The target, a glycosyltransferase family 2 protein from Glutamicibacter arilaitensis, poses a mixed chemical problem. Its site sets aromatic and aliphatic side chains beside charged groups and exposed backbone, so a binder must cover greasy surface without stranding polar atoms. Every structure and effect here is computed, by comparing predicted interfaces, and none is measured.

Target sequence: MRKAVKSTMTLIPGRISVVIPAYNQEAYICDALSSLVRQKLGRWELEVLVVDDASDDQTAALVRSYQDQLPGLKLISLTENAGVSAARNAGLEQATGEYFTFLDPDDWYSPSTWKRWPNP

Starting minibinder: QSFFLGSQAKAQLEAFRDAKKIELKEKILKYMFIGLLFRQGLTEENVEKNYEFLKDVVKKYSKEEDKEELYKKLESYKEKFLEEVKELQ

Backbone model:
């Protein structure tokens, strides 16, 4: 019988995991995701993990509409609203990048945010 | 800039505090260690300083039954980073 999820999974060099907790963020989520589409990544690769904390607005549908523009986009849907900390942790459980950052949907990046990071 | 960094620190501490699974707490500690060294530079002094800081995070935000394993994992991260420092010299 397998124990819990393998927390020892190898983190992938050159990948940044962006964890986005979202609850009823239809007003902001597109701006946040568009800011990631526009990023100048250099040698970095993004894994974008949106955790939908059981939204009852258009948040999840809007996230799905970005999957072609963000090939590394994953939508993690919680079955009930569990709060921002639980949503962040659900995303972190699935993160595979050697670095990570949180992005709240009502806060977003300039086009060159990741360009200033050291090369992998 | 400082707002962005400050909000990251708080969010990371909350994630560590609220993680239910010890394996997730270990993963978060690793990410915190990496993030601090990434910003400060990978040096012996920074590895030791951040190790001490993260020990205090474990002490403050972990169940007593988890602390021994978390301290051991954190020490293993420190040792790996110290090896990386030597390889850069």
């Amino acid at each position: 019988m397998r124990k819990a999820v393998k927390s020892t999974m190898t983190l992938i060099p050159g990948r940044i995991s962006v964890v986005i907790p979202a609850y009823n963020q239809e007003a902001y989520i597109c701006d946040a995701l568009s800011s990631l589409v526009r990023q100048k990544l250099g040698r970095w690769e993004l894994e974008v993990l949106v955790v939908d904390d059981a939204s009852d607005d258009q948040t999840a549908a809007l996230v799905r509409s970005y999957q072609d523009q963000l090939p590394g986009l994953k939508l993690i849907s919680l079955t009930e609203n569990a709060g921002v900390s639980a949503a962040r942790n659900a995303g972190l459980e699935q993160a595979t990048g050697e670095y990570f950052t949180f992005l709240d949907p009502d806060d977003w990046y300039s086009p060159s945010t990741w360009k200033r990071w050291p090369n992998p | 800039q400082s707002f962005f960094l400050g909000s990251q620190a708080k969010a990371q501490l909350e994630a560590f505090r609220d993680a239910k699974k010890i394996e997730l707490k270990e993963k978060i500690l690793k990410y915190m260690f990496i993030g601090l060294l990434f910003r400060q530079g990978l040096t012996e002094e920074n590895v030791e300083k951040n190790y001490e800081f993260l020990k205090d995070v474990v002490k403050k935000y972990s169940k007593e039954e988890d602390k021994e394993e978390l301290y051991k994992k954190l020490e293993s991260y420190k040792e790996k980073f110290l090896e990386e420092v030597k390889e850069l010299q």

Substitutions are always in the binder, and the partners they touch belong to the target. Each variant is compared with the parent sequence, the best design so far.

Problem: Ala11 rests on the target's Arg88 and Phe102, and Ala15 bonds through backbone to Asn89. Lys27 and Tyr31 hydrogen-bond to target backbone, and Tyr31 also covers a patch including Leu92 and Phe100. What is the expected outcome of A11W, A15F, K27V and Y31S?

Solution: Binding is likely to be severely impaired. No reliable complex emerges. Added bulk on the first helix and lost anchors on the second could both contribute.

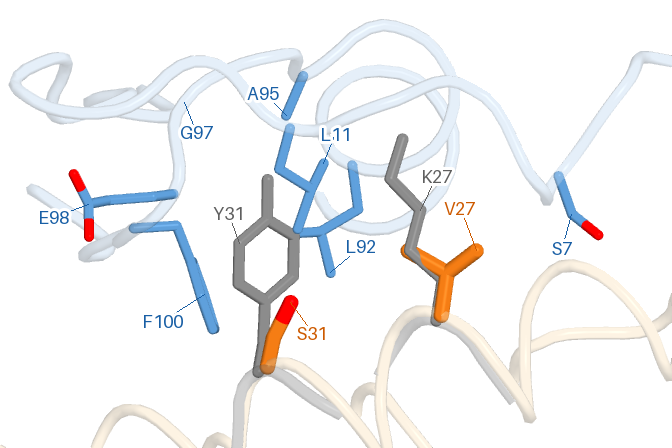
Y31S and K27V overlaid on the parent's pose near Leu92, Gly97 and Phe100, with old side chains gray, new ones orange and target residues blue. These views use one predicted model apiece and draw its polar contacts as dashes; only those that persist from model to model count as bonds in the text.

Problem: Glu14 forms a salt bridge with the target's Arg88, beside Ala11. Lys27 bonds to the backbone of Leu92, Glu93 and Ala95, while Glu23 has no lasting partner. What consequence do A11W, E14H, E23M and K27Y have?

Solution: Predicted binding becomes much weaker, and the placement is uncertain. Histidine probably cannot replace the negative charge, nor tyrosine an ammonium group that serves several carbonyls.

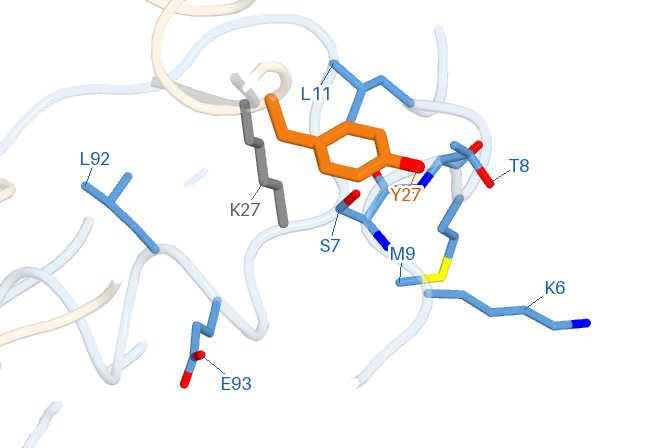
K27Y overlaid on the parent's pose near Leu11, Leu92 and Glu93.

Problem: Leu24, on the second helix, lies against the target's Asn89, Leu92 and Glu93. Ala11 meets Arg88 and Phe102, Ala19 grazes Asn89, and Phe4 has no regular contact. What happens to affinity with F4I, A11M, A19D and L24F?

Solution: Predicted affinity falls sharply, with no trustworthy pose. A rigid ring may fit poorly in leucine's place, though no single substitution can be blamed.

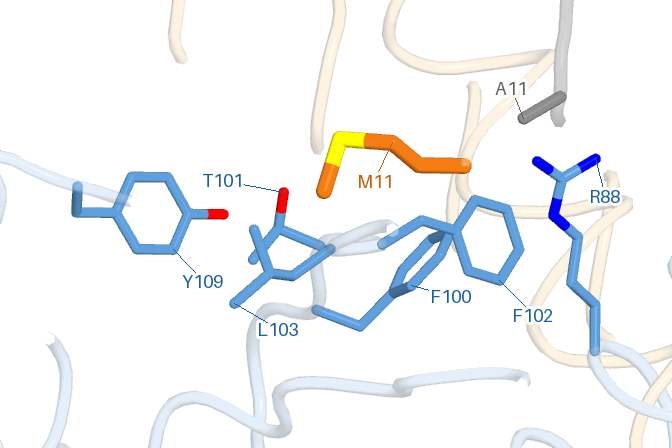
A11M overlaid on the parent's pose near Arg88 and Phe102.

Problem: Along the first helix, Gln8 hydrogen-bonds to the target's Thr101 and the Phe102 backbone, Ala11 and Gln12 touch the Phe102 region, and Asp18 bonds to Ser85. Would a Q8G, A11E, Q12S, D18R variant bind better or worse?

Solution: Far worse, by prediction. The binder finds no dependable position, plausibly because shrinking two side chains and altering two charges dismantles this helix's binding face.

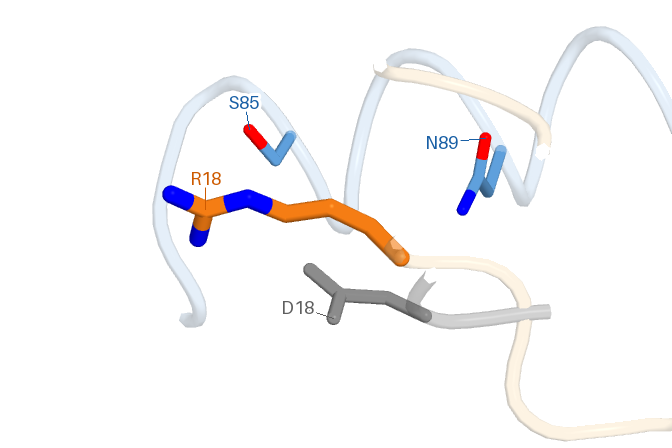
D18R beside Ser85 and Asn89.

Problem: Ala11 touches the target's Arg88 and Phe102, Ala15 makes only a backbone bond to Asn89, and Lys30 leans on Leu11. Assume A11M, A15S and K30Y are introduced. Is binding predicted to drop?

Solution: No, it is predicted to rise, and this variant becomes the parent sequence. Met11 keeps alanine's partners, Ser15 adds a hydrogen bond to Asn89, and Tyr30 covers the target's Met9 as well as Leu11. A small hydroxyl and a broad ring plausibly suit these polar and greasy spots, respectively. Methionine at 11 is evidently tolerable, despite its earlier appearance in a poorer variant.

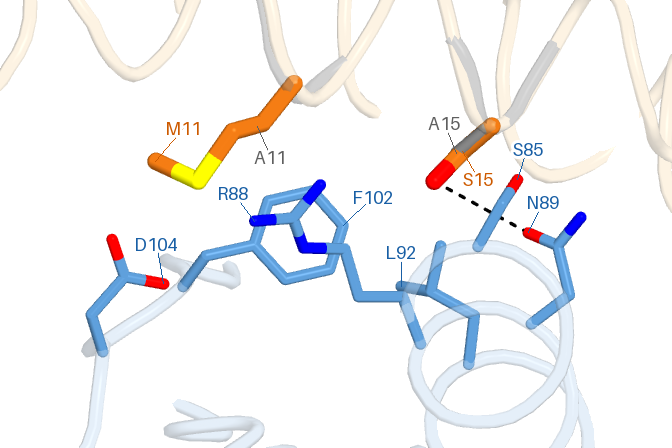
A15S and A11M near Arg88, Asn89 and Phe102.

Problem: Met11 contacts the target's Arg88 and Phe102, Ile28 contacts Leu92, and Ile34 contacts Tyr99. What outcome is expected from M11Y, I28L and I34M?

Solution: Binding is likely impaired. Tyr11 adds a hydrogen bond to the target's Asp104, and the other two keep their partners, but the binder's Phe38 leaves Tyr99. The second helix may sit less well, and an extra bond does not guarantee a gain.

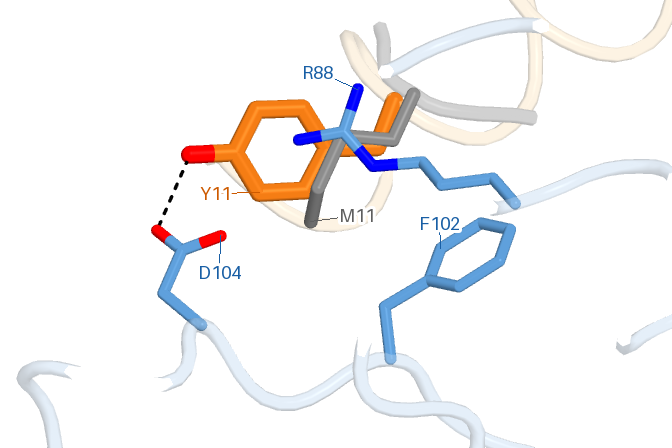
M11Y with Arg88, Phe102 and Asp104.

Problem: Gln8 bonds to the target's strand at Thr101 and Phe102, Leu24 spans Asn89, Leu92 and Glu93, and Tyr77 has no stable partner. How do Q8M, L24V and Y77M affect binding?

Solution: Modelled binding becomes much weaker. Met8 touches Phe100 and Thr101 without hydrogen bonding, Val24 reaches only Glu93, and the binder's Ser15 loses its added bond to Asn89. Losing an amide and shortening a hydrophobic contact probably both cost something.

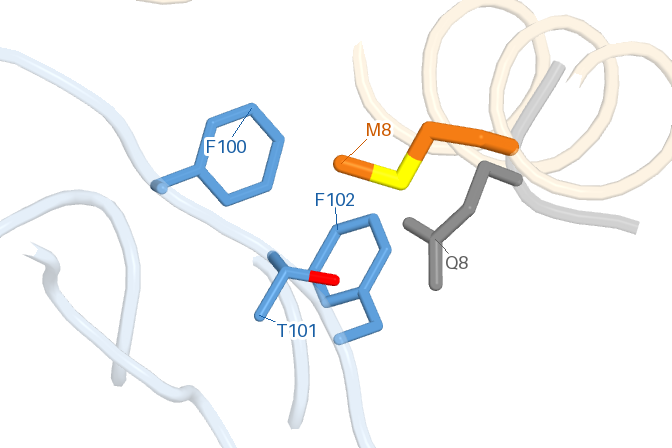
Q8M against Phe100, Thr101 and Phe102.

Problem: In this parent sequence, Phe4 rests on the target's Trp117, Ala19 brushes Asn89, Tyr30 covers Met9 and Leu11, and Tyr77 makes no consistent contact. What happens to affinity with F4Q, A19L, Y30F and Y77F?

Solution: Computed affinity falls steeply, and no convincing complex forms. Losing the ring against Trp117 or crowding Asn89 might matter, but the contacts do not settle the cause.

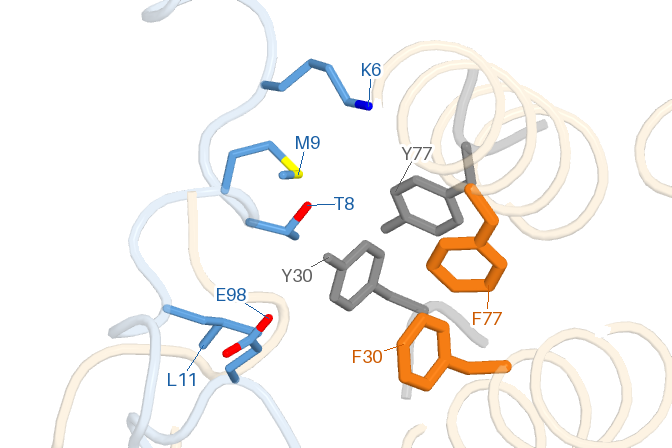
Y30F and Y77F overlaid on the parent's pose near Lys6, Met9 and Leu11.

Problem: Tyr31 lies among the target's Leu11, Leu92, Tyr99 and Phe100 and bonds to the Gly97 backbone. Phe4 meets Trp117, Gln8 holds Thr101 and Phe102, and Ser76 has no fixed partner. Would F4L, Q8I, Y31E and S76G bind better or worse?

Solution: Much worse, in the prediction, with no credible pose. Burying a carboxylate in a hydrophobic patch is probably costly, and isoleucine cannot supply glutamine's hydrogen bonds.

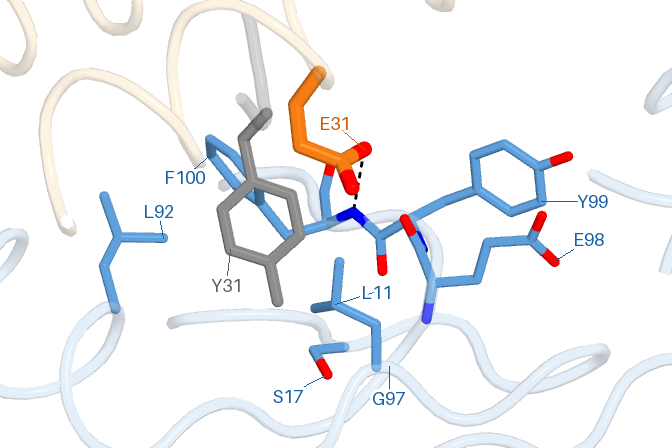
Y31E among Leu11, Leu92, Tyr99 and Phe100.

Problem: Phe4 touches the target's Trp117, Asp18 bonds to Ser85, and Tyr31 bonds to the Gly97 backbone. With F4M, D18E and Y31F, is binding predicted to drop?

Solution: Yes, a large drop is predicted. Phe31 keeps the ring's packing but loses the hydrogen bond, Glu18 touches Ser85 without bonding, and Met4 leaves Trp117. Even conservative substitutions seem costly when they disturb precisely placed polar groups.

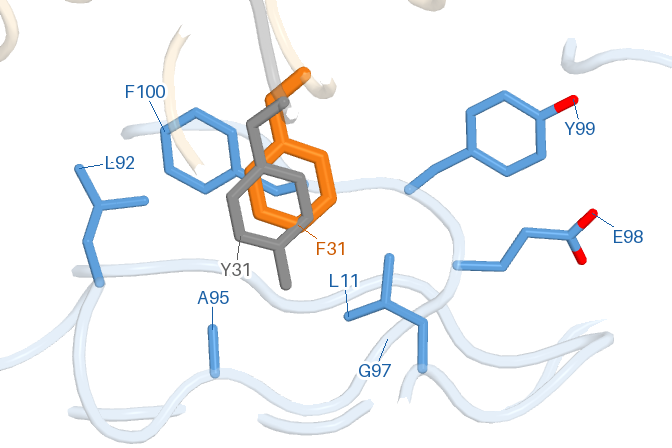
Y31F near Leu92, Gly97 and Phe100.

Problem: Glu14 pairs with the target's Arg88, Lys27 and Tyr31 bond to its backbone, and Ile34 sits on Tyr99. What is the expected result of E14D, K27A, Y31F and I34V?

Solution: Binding is likely to be badly impaired, and the pose is unresolved. Every side chain gets smaller: aspartate may fall short of Arg88, and two hydrogen-bond donors disappear.

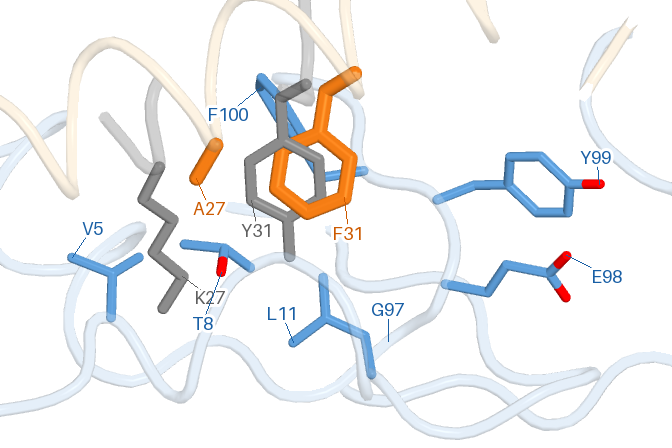
Y31F and K27A near Leu11, Gly97 and Phe100.

Problem: Gln12 lies on the target's Phe100 and Phe102, Lys21 pairs with Glu93 from a loop, and Ile34 touches Tyr99. What do Q12M, K21W and I34Y do to binding?

Solution: Predicted binding is about unchanged, so the parent sequence stays. The pose shifts. Met12 keeps both rings, Trp21 trades the salt bridge for contact with the target's Arg2, and Tyr34 adds a hydrogen bond to Glu98. The binder's Glu23 also pairs with Arg2, so gains may offset the loss.

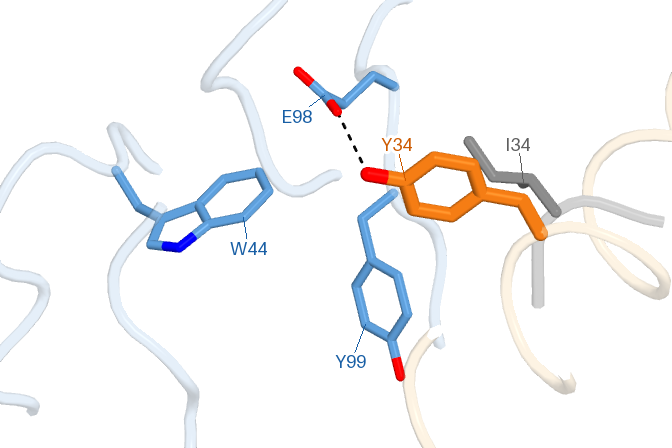
I34Y with Glu98 and Tyr99.

Problem: Gln8 bonds to the target's Thr101 and Phe102, Phe4 touches Trp117, Lys80 skims Lys6, and Phe3 has no regular partner. What happens to affinity with F3Y, F4L, Q8L and K80Q?

Solution: Predicted affinity falls. Leu8 keeps the packing but not the hydrogen bonds, Leu4 leaves Trp117, and the binder's Gln12 loses Phe102. Shape alone probably cannot replace the amide at position 8.

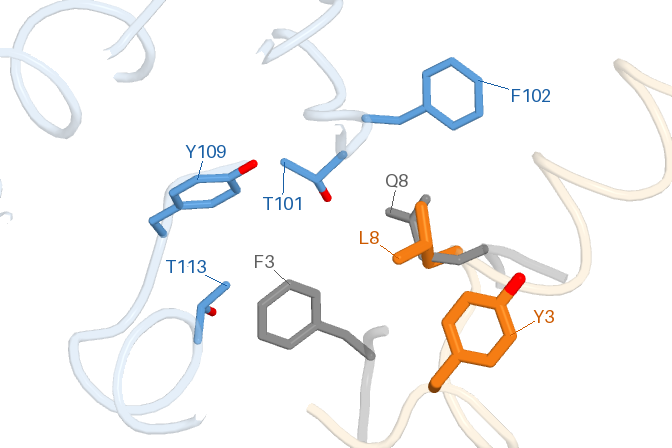
Q8L and F3Y near Thr101, Phe102 and Tyr109.

Problem: Gln8 holds the target's strand, Ser15 bonds to Asn89, Leu24 covers Asn89, Leu92 and Glu93, and Lys80 hardly reaches Lys6. Would Q8A, S15N, L24S and K80L bind better or worse?

Solution: The prediction is far worse, with no settled placement. Alanine and serine probably remove too much bonding and packing from the two helices.

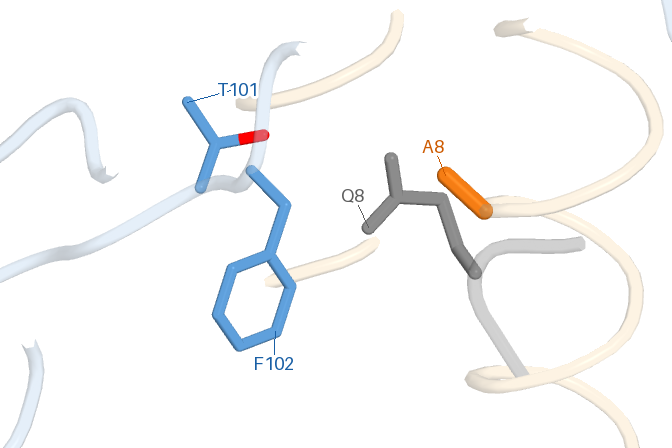
Q8A beside Thr101 and Phe102.

Problem: Met11 and Glu14 both meet the target's Arg88, Lys27 bonds to its backbone, and Lys80 grazes Lys6. Assume M11F, E14I, K27Y and K80R are introduced. Is binding predicted to drop?

Solution: Yes, it is predicted to plunge, leaving no reliable pose. Removing the charges at 14 and 27 likely deprives Arg88 and the backbone carbonyls of their partners.

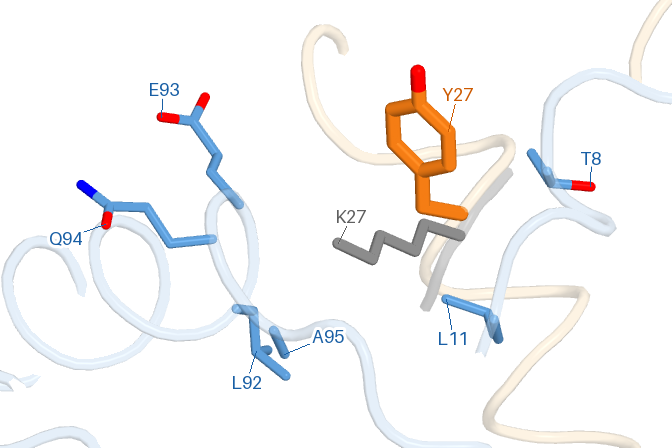
K27Y overlaid on the parent's pose near Leu92, Glu93 and Ala95.

Problem: Met11 and Gln12 lie against the target's Phe102, Glu14 pairs with Arg88, and Lys27 bonds to the Leu92, Glu93 and Ala95 backbone. What outcome is expected for M11Y, Q12I, E14Y and K27F?

Solution: Binding is likely much impaired, and no arrangement is convincing. The same two charges are gone, and aromatic bulk apparently offers no compensation.

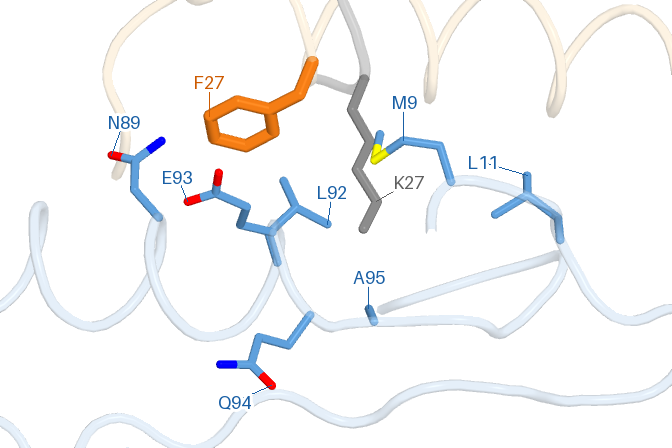
K27F near Leu92, Glu93 and Ala95.

Problem: Met11 touches the target's Arg88 and Phe102, Gln12 touches Phe100 and Phe102, and Phe38 rests on Tyr99, Trp117 and Pro118. Glu26 has no lasting contact. What consequence do M11A, Q12L, E26I and F38L have?

Solution: Predicted binding becomes stronger, making this the new parent sequence. Leu12 reaches Leu92 as well as both rings, Leu38 keeps all its predecessor's partners, Ala11 touches only Phe102, and Ile26 stays unengaged. Leucine plausibly suits the greasy surface at position 12 better than an amide, though its share is not isolated.

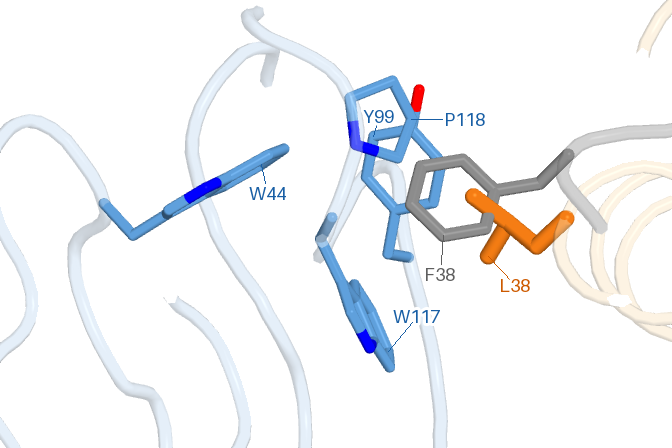
F38L with Tyr99, Trp117 and Pro118.

Problem: Ala11 touches the target's Phe102, Glu14 pairs with Arg88, Leu24 spans Asn89, Leu92 and Glu93, and Lys80 now has no steady partner. What happens to affinity with A11V, E14R, L24I and K80G?

Solution: Computed affinity falls heavily. Val11 adds contact with Arg88, but Arg14 puts a like charge beside it, and Ile24 retains only Glu93. Repulsion and poorer packing probably outweigh new contacts near the target's N-terminus.

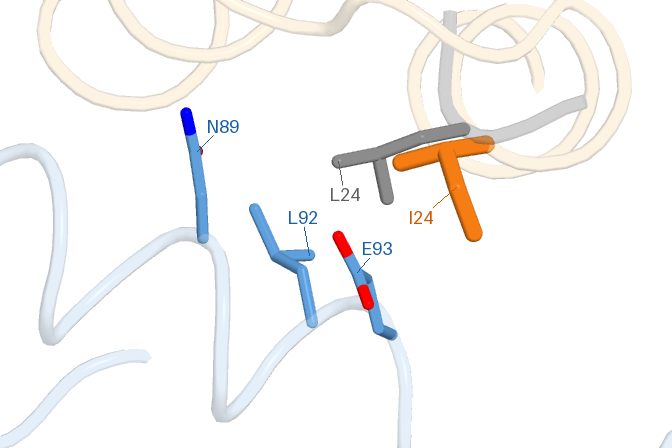
L24I beside Asn89, Leu92 and Glu93.

The best design overall carries Q12L, A15S, E26I, K30Y and F38L, with position 11 back at alanine. Its interface is confidently modelled, and it is predicted to bind better than the start.

Final sequence: QSFFLGSQAKALLESFRDAKKIELKIKILYYMFIGLLLRQGLTEENVEKNYEFLKDVVKKYSKEEDKEELYKKLESYKEKFLEEVKELQ

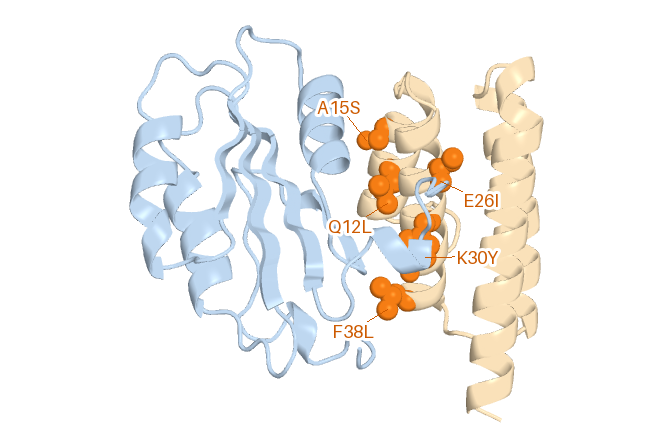
The final complex, with the target pale blue, the binder pale orange and side chains that differ from the start as orange spheres.

For this target, the predictions favor hydrophobic packing framed by exact polar contacts. The first helix wants an amide at 8 for the target's Thr101 and Phe102, glutamate at 14 for Arg88, a small hydroxyl at 15 for Asn89, and aspartate at 18 for Ser85. Alanine or methionine fits at 11, and leucine at 12 covers Leu92, Phe100 and Phe102.

The second helix wants leucine at 24, lysine at 27 for the target's backbone carbonyls, and tyrosine at 31 for both its ring and its hydroxyl. Hydrophobic side chains at 28, 30, 34 and 38 extend the packing, while positions 21 and 34 appear to allow some variety.

Because substitutions come in groups, each preference is an inference. Still, the predictions argue against removing the polar groups at 8, 27 and 31, placing positive charge beside the target's Arg88, shortening or rebranching Leu24, and adding aromatic bulk at 11.